# DUF951 domain-containing protein: antibody Fv design log

Target, DUF951 domain-containing protein (Bacillota): MYELNQIVRLKKPHPCGGKDWEIVRVGEDIKLRCLTCGRFVNLTRDELKKQARPAGNAEEKKANEESGKKV

Starting Fv, with H: for the heavy chain and L: for the light chain, each numbered sequentially: VH: DVQLVESGGGLVQPGGSRKLSCAASGFTMSNYLMHWVRQAPEMGLEWVAYIGENGRYIYYGDTVKGRFTISRDNPKNTLFLQMTSLRSEDTAMYYCARAPSYFSPNDNIMTYWGQGTSVTVSS VL: NIMLTQSPSSLAVSAGERVTMSCKSTQSLLNFFSSGESLAWYQQKPGQSPKLLIYWASTRYSGVPDRFTGSGSGTDFTLTINSVQPEDLAVYYCHQNLHPDTFGGGTKLEIK

Co-folded model of the target and the binder:
């Protein structure tokens, strides 16, 4: 379901304003790193599923990846 | 034996510059986010800056942003704080601190602290 | 920015007494970005560097005596020392690490 180094966009922004996150550890919980400020958070799989925006097609993935690079 | 040793403090005139160093031993610094935290005489702690493991992620406290630069030299296991445009308000003991490992579930806390180096900004 | 207000600023108690101190944040530290609360407590004894006591609001760091208890959630947090010892003379700081990092002003504990 979730993979190491996968980029996800969450509905609620981090307090720094960032919405794009890299999955940096996959276990019982998922560790994420904000691509804007570099801070870590840990979410349960249920919390992440609830907050993650639905994955789009390849075009949406590219746009999200490019947006993450800019930060 | 995790150790953090700050150096480079001293007396400096207002408007001057100073570069602090934090030498790490007993661990590989490239696995850890690092902080600078300062404490003015008889005052509380003020967070100054952090820098991510490879130097890509950097963030500054509002009072130092634009004047201070945090950096690291991972091959030398050393953290730096370049201070410019120094003011009397920057007079403080400066500590470096280590966050938990990148691989640890414990994150964003400061588990080890150095003993500090004193900076005095005075005419 | 997330600000932290600690109270009281200082207090003095006899050894063996129970001490409670407060930390309040301007924003909730409980949200989906945290497996626990993004709040920690540090102890700074005279002439020493700070030491981590509590993280995730209520989890004791390794080696911290069980007389130290962290509690609270959201915006209201408490550090309790159930039976104060002479070596607990220190200033106690709360620290939020949700974004970026902010310390409270400290609570100074003196032992009569």
């Amino acid at each position: 379901m979730y993979e190491l180094n996968q980029i996800v966009r969450l509905k609620k922004p981090h307090p720094c304003g960032g919405k794009d996150w890299e999955i940096v550890r996959v276990g019982e919980d998922i560790k994420l790193r904000c691509l804007t400020c570099g801070r870590f958070v840990n979410l349960t799989r249920d919390e992440l599923k609830k907050q993650a925006r639905p994955a789009g097609n390849a075009e949406e993935k590219k746009a999200n990846e490019e947006s993450g690079k800019k930060v | 034996d995790v150790q953090l040793v700050e150096s480079g403090g001293g007396l400096v005139q207002p408007g001057g510059s100073r570069k602090l160093s934090c030498a790490a031993s007993g661990f590989t610094m490239s696995n850890y986010l690092m902080h600078w935290v300062r404490q003015a005489p008889e005052m509380g702690l003020e967070w100054v800056a952090y820098i991510g493991e490879n130097g890509r992620y950097i963030y500054y406290g509002d009072t130092v942003k634009g004047r201070f630069t945090i950096s690291r030299d991972n091959p030398k296991n050393t953290l730096f704080l370049q201070m410019t445009s120094l003011r009397s308000e920057d007079t403080a003991m400066y500590y470096c601190a280590r966050a938990p490992s990148y691989f640890s579930p414990n994150d964003n806390i400061m588990t080890y602290w150095g003993q500090g180096t004193s900076v005095t900004v005075s005419s | 920015n997330i600000m932290l207000t600690q109270s009281p600023s200082s207090l003095a108690v006899s050894a063996g007494e129970r001490v409670t101190m407060s930390c309040k944040s301007t924003q909730s530290l409980l949200n989906f970005f945290s497996s626990g609360e993004s709040l920690a407590w540090y102890q700074q004894k005279p002439g020493q560097s700070p030491k981590l006591l509590i993280y995730w609001a209520s989890t004791r760091y390794s080696g911290v005596p069980d007389r130290f208890t962290g509690s609270g959630s959201g915006t209201d947090f408490t550090l309790t020392i159930n039976s104060v010892q002479p070596e607990d003379l220190a200033v106690y700081y709360c620290h939020q690490n949700l974004h970026p990092d902010t310390f409270g002003g400290g609570t100074k504990l003196e032992i009569k």

Every structure, contact and verdict on binding below was computed from predicted complexes; nothing was measured.

## H:D107S

H:Asp107 sat in CDR-H3, where it packed on target Phe40 and hydrogen-bonded to target Asn42. The mutation replaced its acidic side chain with a small hydroxyl.

Following H:D107S, the binder–target complex was predicted to show improved binding, and the mutation was carried forward. H:Ser107 still packed on Phe40 but now hydrogen-bonded to target Lys31 instead of Asn42. The smaller, neutral side chain probably fitted this spot with less need for a charged partner.

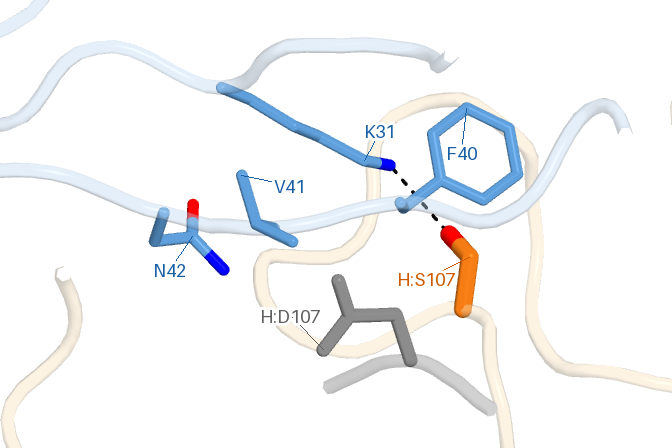
H:D107S in close-up, with the old side chain gray, the new one orange and target residues Lys31, Phe40, Val41 and Asn42 blue. The close-ups each come from a single predicted structure, whose polar contacts are dashed; a bond that most other predictions lack is treated as absent in the text.

## L:F33Y

L:Phe33 sat in CDR-L1. In the working design it packed on target Leu10, Lys12, Glu47 and Gln51, a mix of greasy and polar neighbors. Tyr kept the ring and added a hydroxyl.

The L:F33Y mutant was set against the working design, and its predicted binding was indistinguishable, so the working design stayed as it was. L:Tyr33 packed on target Val41 instead. The retained aromatic ring may explain why the swap was tolerated.

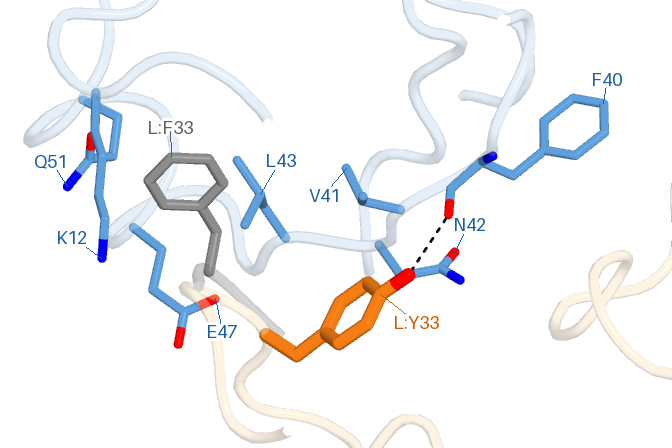
L:F33Y in close-up, with target residues including Lys12, Val41, Leu43, Glu47 and Gln51.

## H:F103W, H:S107D and L:F33Y

This mutant combined three mutations. H:Phe103, in CDR-H3, made only slight contact with target Arg25. H:Ser107 hydrogen-bonded to Lys31 and packed on Phe40, and the mutation returned it to the starting Asp. L:Phe33 again became Tyr.

Predicted affinity for the target after the three mutations was greatly reduced, and the mutant was dropped. Yet the model showed new contacts: a backbone hydrogen bond from H:Trp103 to Arg25, and wide packing by L:Tyr33 on Leu10, Lys12, Trp21, Val41 and Leu43. H:Asp107 kept only a light touch on Phe40. Since L:F33Y alone had been neutral, suspicion falls on the other two or on the combination, but the contacts do not settle it.

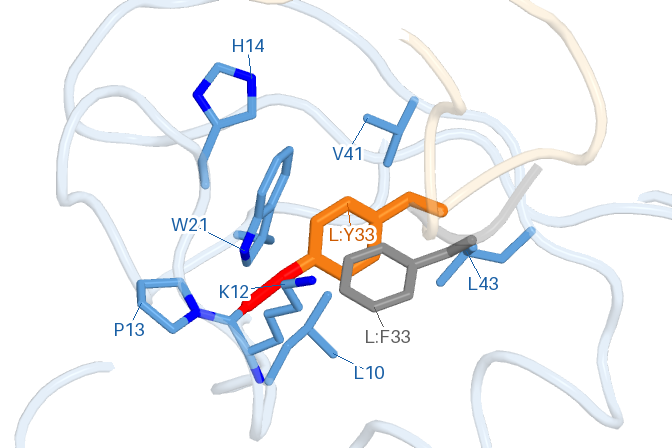
L:F33Y in close-up within the triple mutant, with target residues including Leu10, Lys12, Trp21, Val41 and Leu43.

## H:G52V, L:F33N and L:N97R

H:Gly52, in CDR-H2, lay lightly against target Arg33. L:Phe33 held its packing on Leu10, Lys12, Glu47 and Gln51. L:Asn97, in CDR-L3, gave a backbone hydrogen bond to target Arg39. The mutations put a branched side chain at the first position, a small polar one at the second and a positive one at the third.

Following these mutations, the binder–target complex was predicted to show severely impaired binding, and the working design was kept. The model no longer placed the binder reliably, so no new contacts can be read. Losing the ring at L:33 and bringing a positive charge near Arg39 are both plausible causes, but the mutant cannot separate them.

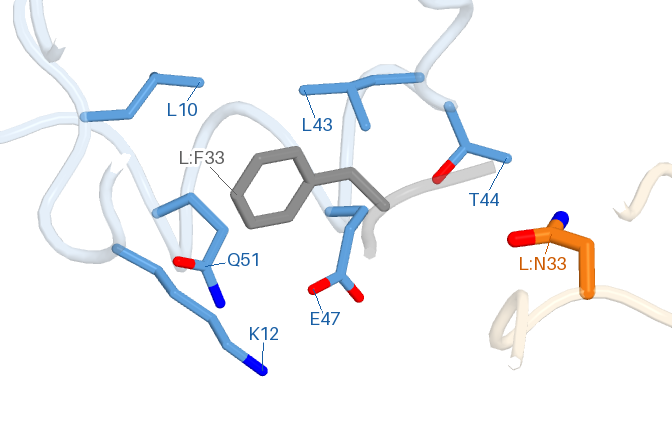
L:F33N in close-up, laid onto the earlier design's pose, with target residues including Leu10, Lys12, Leu43, Glu47 and Gln51.

## H:Y57V

H:Tyr57, in CDR-H2, packed on target Arg33, Leu35, Cys37 and Gly38. Val offered a much smaller side chain with no ring or hydroxyl.

The H:Y57V mutant was set against the working design, and its predicted binding was far inferior; it was not kept. No reliable pose remained to show what Val touched. As the only mutation, it makes the likely reason fairly direct: Val was too small to replace the broad aromatic surface lying across these four residues.

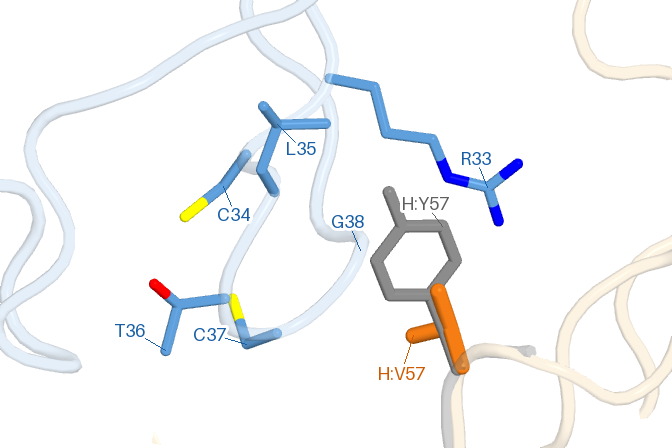
H:Y57V in close-up, laid onto the earlier design's pose, with target residues including Arg33, Leu35, Cys37 and Gly38.

## H:Y102L, H:N108D and L:F33Y

Two of these mutations were in CDR-H3. H:Tyr102 packed on target Val24 and Phe40 and gave a backbone hydrogen bond to Lys31. H:Asn108 packed on Arg39, while its side chain hydrogen-bonded to the backbone of Phe40. L:Phe33 became Tyr once more.

Predicted affinity for the target after these mutations was reduced, and the working design did not change. H:Leu102 kept the bond to Lys31 and the packing on Phe40 but lost Val24. H:Asp108 packed on Phe40 without the hydrogen bond to its backbone. H:Leu33 gained packing on Phe40, which evidently did not compensate. The loss of the Asn108 bond may have contributed, though the mutations were not tested apart.

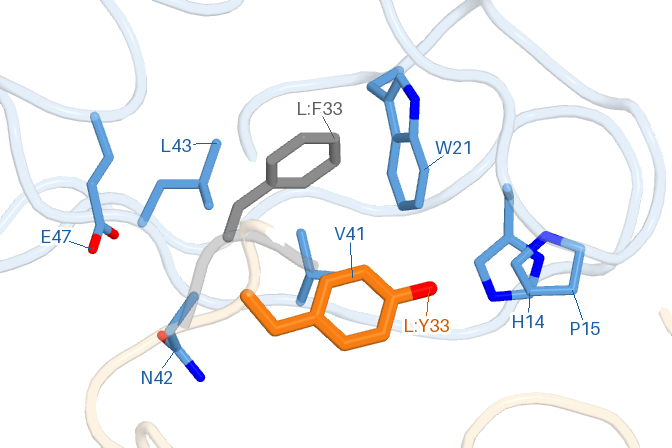
L:F33Y in close-up within this triple mutant, with target residues including Trp21, Val41, Asn42, Leu43 and Glu47.

## L:N97Y and L:P100W

Both residues sat in CDR-L3, and each gave a backbone hydrogen bond to target Arg39. Both mutations brought in large aromatic side chains.

Following L:N97Y and L:P100W, the binder–target complex was predicted to show severely impaired binding, and the pair was dropped. L:Tyr97 only grazed Arg39, L:Trp100 packed on Cys16, and neighboring L:Leu98 lost its backbone hydrogen bond to His14. The added bulk probably disturbed a loop that had worked largely through its backbone.

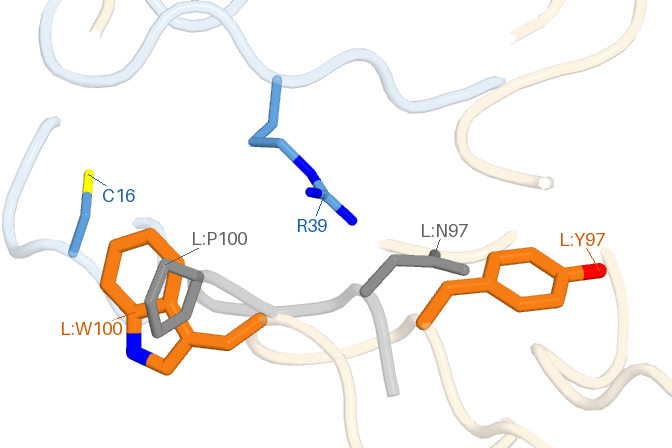
L:P100W and L:N97Y in close-up, with target residues Cys16 and Arg39.

## H:Y102R, L:F33Y and L:S34T

H:Tyr102 still packed on target Val24 and Phe40, with its backbone bonded to Lys31. In CDR-L1, L:Phe33 packed on Leu10, Lys12, Glu47 and Gln51, and L:Ser34 packed on Asn42. The mutations brought a positive charge, a hydroxyl on the ring and a slightly larger hydroxyl side chain.

The triple mutant was set against the working design, and its predicted binding was superior; all three mutations were carried forward. H:Arg102 kept the Tyr contacts and formed a salt bridge with target Glu22, despite lying near the like charge of Arg33. H:Ser101 and H:Asn106 gained backbone hydrogen bonds to Lys31, while L:Tyr33 and L:Thr34 made only light contacts. The new salt bridge is a reasonable explanation, but no single mutation can claim the gain.

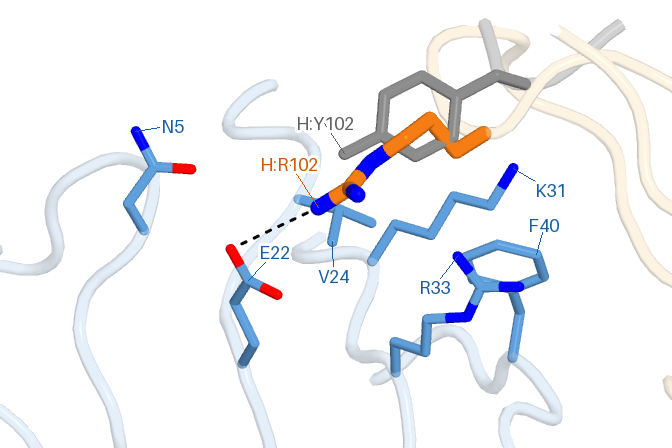
H:Y102R in close-up, with target residues including Glu22, Val24, Lys31, Arg33 and Phe40.

## H:S107D and L:H99F

H:Ser107 now packed on target Phe40 without its former bond to Lys31. L:His99, in CDR-L3, packed on His14, Pro15, Cys16 and Cys37. One mutation restored an acid, and the other replaced imidazole with a greasier ring.

Predicted affinity for the target after H:S107D and L:H99F was unchanged, so the working design was retained. H:Asp107 hydrogen-bonded to the backbone of Asn42, and L:Phe99 kept its predecessor's contacts while adding Arg39. Against that, H:Arg102 lost its salt bridge with Glu22. These gains and losses may have offset each other.

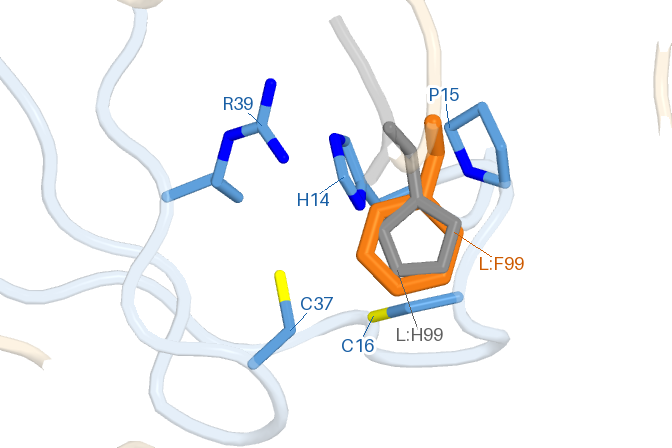
L:H99F in close-up, with target residues His14, Pro15, Cys16, Cys37 and Arg39.

## H:E53Q and L:Y33M

H:Glu53, in CDR-H2, formed a salt bridge with target Arg33. L:Tyr33 lay lightly against Asn42, Leu43 and Glu47. Gln removed the negative charge at the first position, and Met removed the ring at the second.

Following H:E53Q and L:Y33M, the binder–target complex was predicted to show severely impaired binding, and neither mutation was kept. No dependable pose survived to reveal new contacts. Neutral Gln could not form the salt bridge with Arg33, a likely cause, although the change at L:33 may have added to the damage.

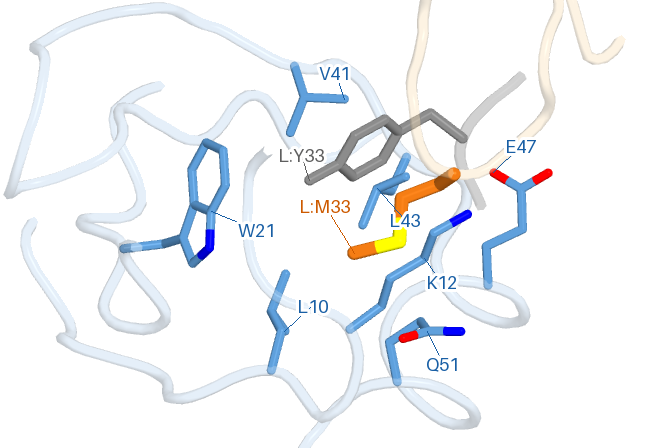
L:Y33M in close-up, with target residues including Leu10, Lys12, Trp21, Val41 and Glu47.

## H:N31D, H:L33M and H:P105Q

H:Asn31, in CDR-H1, had no steady target contact. H:Leu33, in the same loop, lightly touched target Arg33 and Gly38. H:Pro105, in CDR-H3, packed on Arg25.

The triple mutant was set against the working design, and its predicted binding was superior; all three mutations were carried forward. H:Met33 packed on Phe40, H:Asp31 still had no steady contact, and H:Gln105 only brushed Lys31 and Asn42. H:Ser107 regained its bond to Lys31, while H:Ser101 and H:Asn106 lost theirs. Flexible, nonpolar Met probably suited the face of Phe40, but its share of the gain was not isolated.

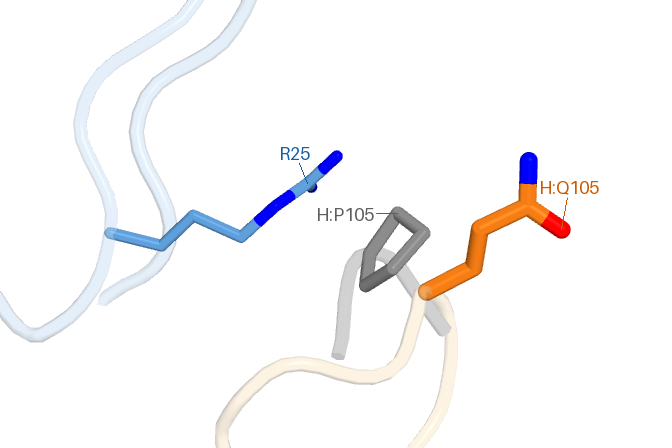
H:P105Q in close-up, with target residue Arg25.

## H:Y50F, H:G52F and H:Y59W

All three mutations fell in CDR-H2. H:Tyr50 packed on target Arg39, and its side chain hydrogen-bonded to the backbone of Cys37. H:Gly52 lightly touched Arg33, and H:Tyr59 packed on Cys37.

Predicted affinity for the target after these mutations was greatly reduced, and the working design stood. H:Phe50, lacking the hydroxyl, lost the hydrogen bond and kept only slight contacts. H:Phe52 packed on Arg33, Cys37 and Gly38, and H:Trp59 stayed on Cys37, but H:Tyr57 lost its packing on Arg33, Thr36 and Cys37. The bulk at H:52 may have displaced H:Tyr57, though the three effects cannot be separated.

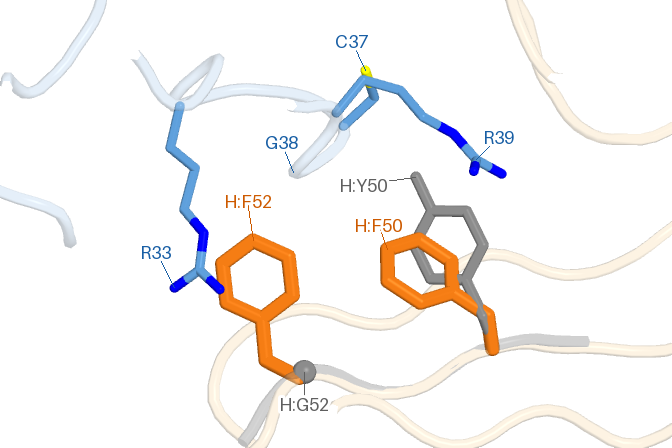
H:Y50F and H:G52F in close-up, with the old binder laid onto the new pose and target residues Arg33, Cys37, Gly38 and Arg39.

## H:N108P

H:Asn108 packed on target Arg39 and Phe40, and its side chain hydrogen-bonded to the backbone of Phe40. Pro was the only change.

Following H:N108P, the binder–target complex was predicted to show severely impaired binding, and Asn was kept. H:Pro108 only skimmed Arg39, and H:Ser107 lost its contacts with Lys31 and Phe40. Proline's side chain cannot hydrogen-bond, which probably accounts for part of the loss.

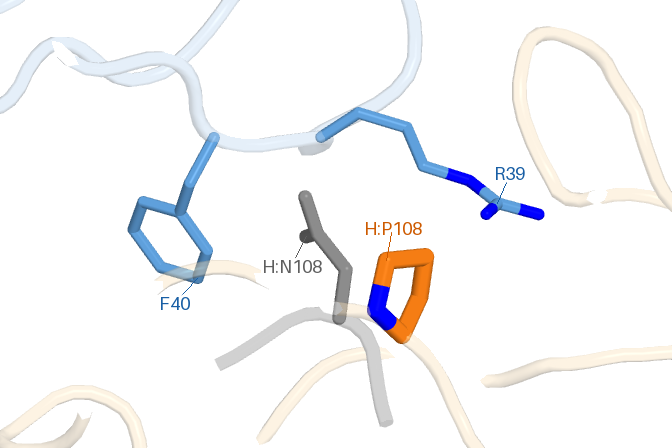
H:N108P in close-up, with target residues Arg39 and Phe40.

## H:F103Y and L:N31M

H:Phe103 lightly touched target Arg25 and Lys31. L:Asn31, in CDR-L1, packed on Val41. Tyr added a hydroxyl to the ring, while Met replaced a polar side chain with a longer, nonpolar one.

The double mutant was set against the working design, and its predicted binding was superior; both mutations were carried forward. H:Tyr103 gave a backbone hydrogen bond to Arg25. L:Met31 packed on Lys12, His14 and Val41 and gave a backbone hydrogen bond to Lys12. L:Phe32 gained packing on Leu10, Val41 and Leu43, while L:Tyr33 lost contacts with Leu10 and Lys12. Greater nonpolar contact from CDR-L1 is a likely reason, though the two mutations were not separated.

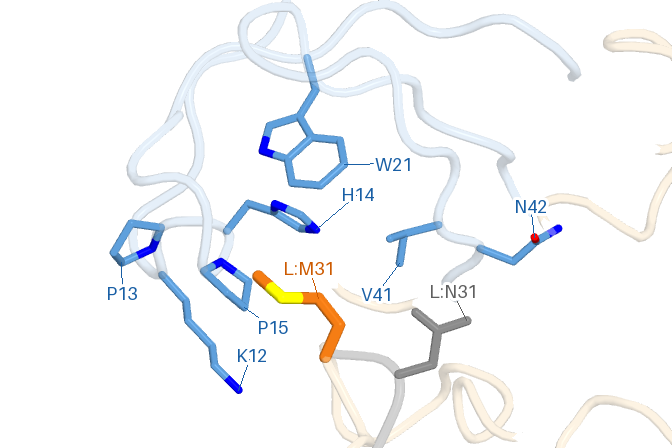
L:N31M in close-up, with target residues including Lys12, His14, Pro15, Trp21 and Val41.

## H:N108H

H:Asn108 still packed on target Arg39 and Phe40 and hydrogen-bonded to the backbone of Phe40. His offered a larger, ring-shaped polar side chain.

Predicted affinity for the target after H:N108H was reduced, and Asn stayed. H:His108 reproduced all of these contacts, so they do not explain the drop. Elsewhere, H:Tyr103 lost its backbone bond to Arg25, perhaps because the larger ring shifted CDR-H3 slightly.

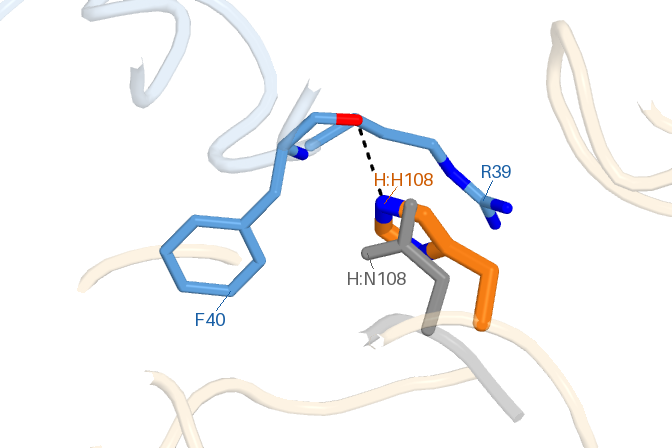
H:N108H in close-up, with target residues Arg39 and Phe40.

## Final design

The working design carrying H:F103Y and L:N31M was the best overall, and was predicted to bind far better than the starting Fv.

Final Fv: VH: DVQLVESGGGLVQPGGSRKLSCAASGFTMSDYMMHWVRQAPEMGLEWVAYIGENGRYIYYGDTVKGRFTISRDNPKNTLFLQMTSLRSEDTAMYYCARAPSRYSQNSNIMTYWGQGTSVTVSS VL: NIMLTQSPSSLAVSAGERVTMSCKSTQSLLMFYTSGESLAWYQQKPGQSPKLLIYWASTRYSGVPDRFTGSGSGTDFTLTINSVQPEDLAVYYCHQNLHPDTFGGGTKLEIK

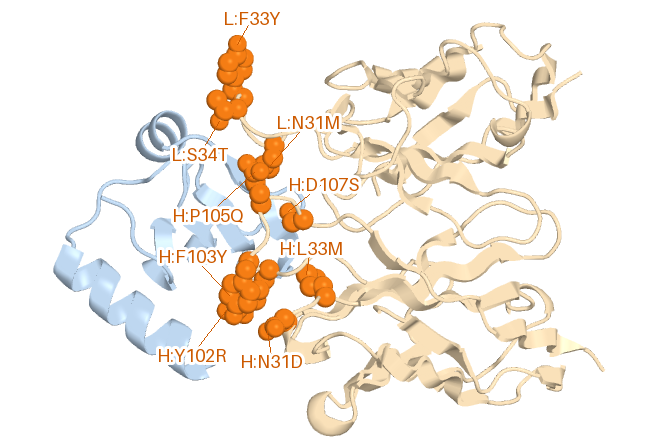
The whole final complex, with the target pale blue, the binder pale orange and the side chains that differ from the start shown as orange spheres.

## What this target wants from a binder

The predictions favored a CDR-H2 that presents tyrosines around target Cys37 and an acid to Arg33. H:Tyr57 had the clearest support, since Val alone was very damaging. H:Glu53 and H:Tyr50 looked important too, but their replacements were tested only alongside other mutations. Both bulkier side chains tried at H:Gly52 appeared in poor combinations, so small is the safer choice there.

In CDR-H3, H:108 favored Asn beside Phe40 and Arg39: Pro and His each did worse alone, and Asp did worse in company. At H:107, Ser beat Asp in the one direct comparison, though Asp was later tolerated alongside L:H99F. Arg at H:102 and Met at H:33 came with improved combinations, so their support is indirect.

The light chain was favored when CDR-L1 offered nonpolar and aromatic side chains to Leu10, Val41 and Leu43. At L:33, Phe and Tyr were interchangeable when tested directly, while Asn and Met appeared only in failed combinations. In CDR-L3, large or positively charged replacements at L:97 and L:100 are best avoided near Arg39, with the caveat that none was tested alone. L:Asp101, which formed a salt bridge with Arg39, was never varied and is a sensible residue to keep.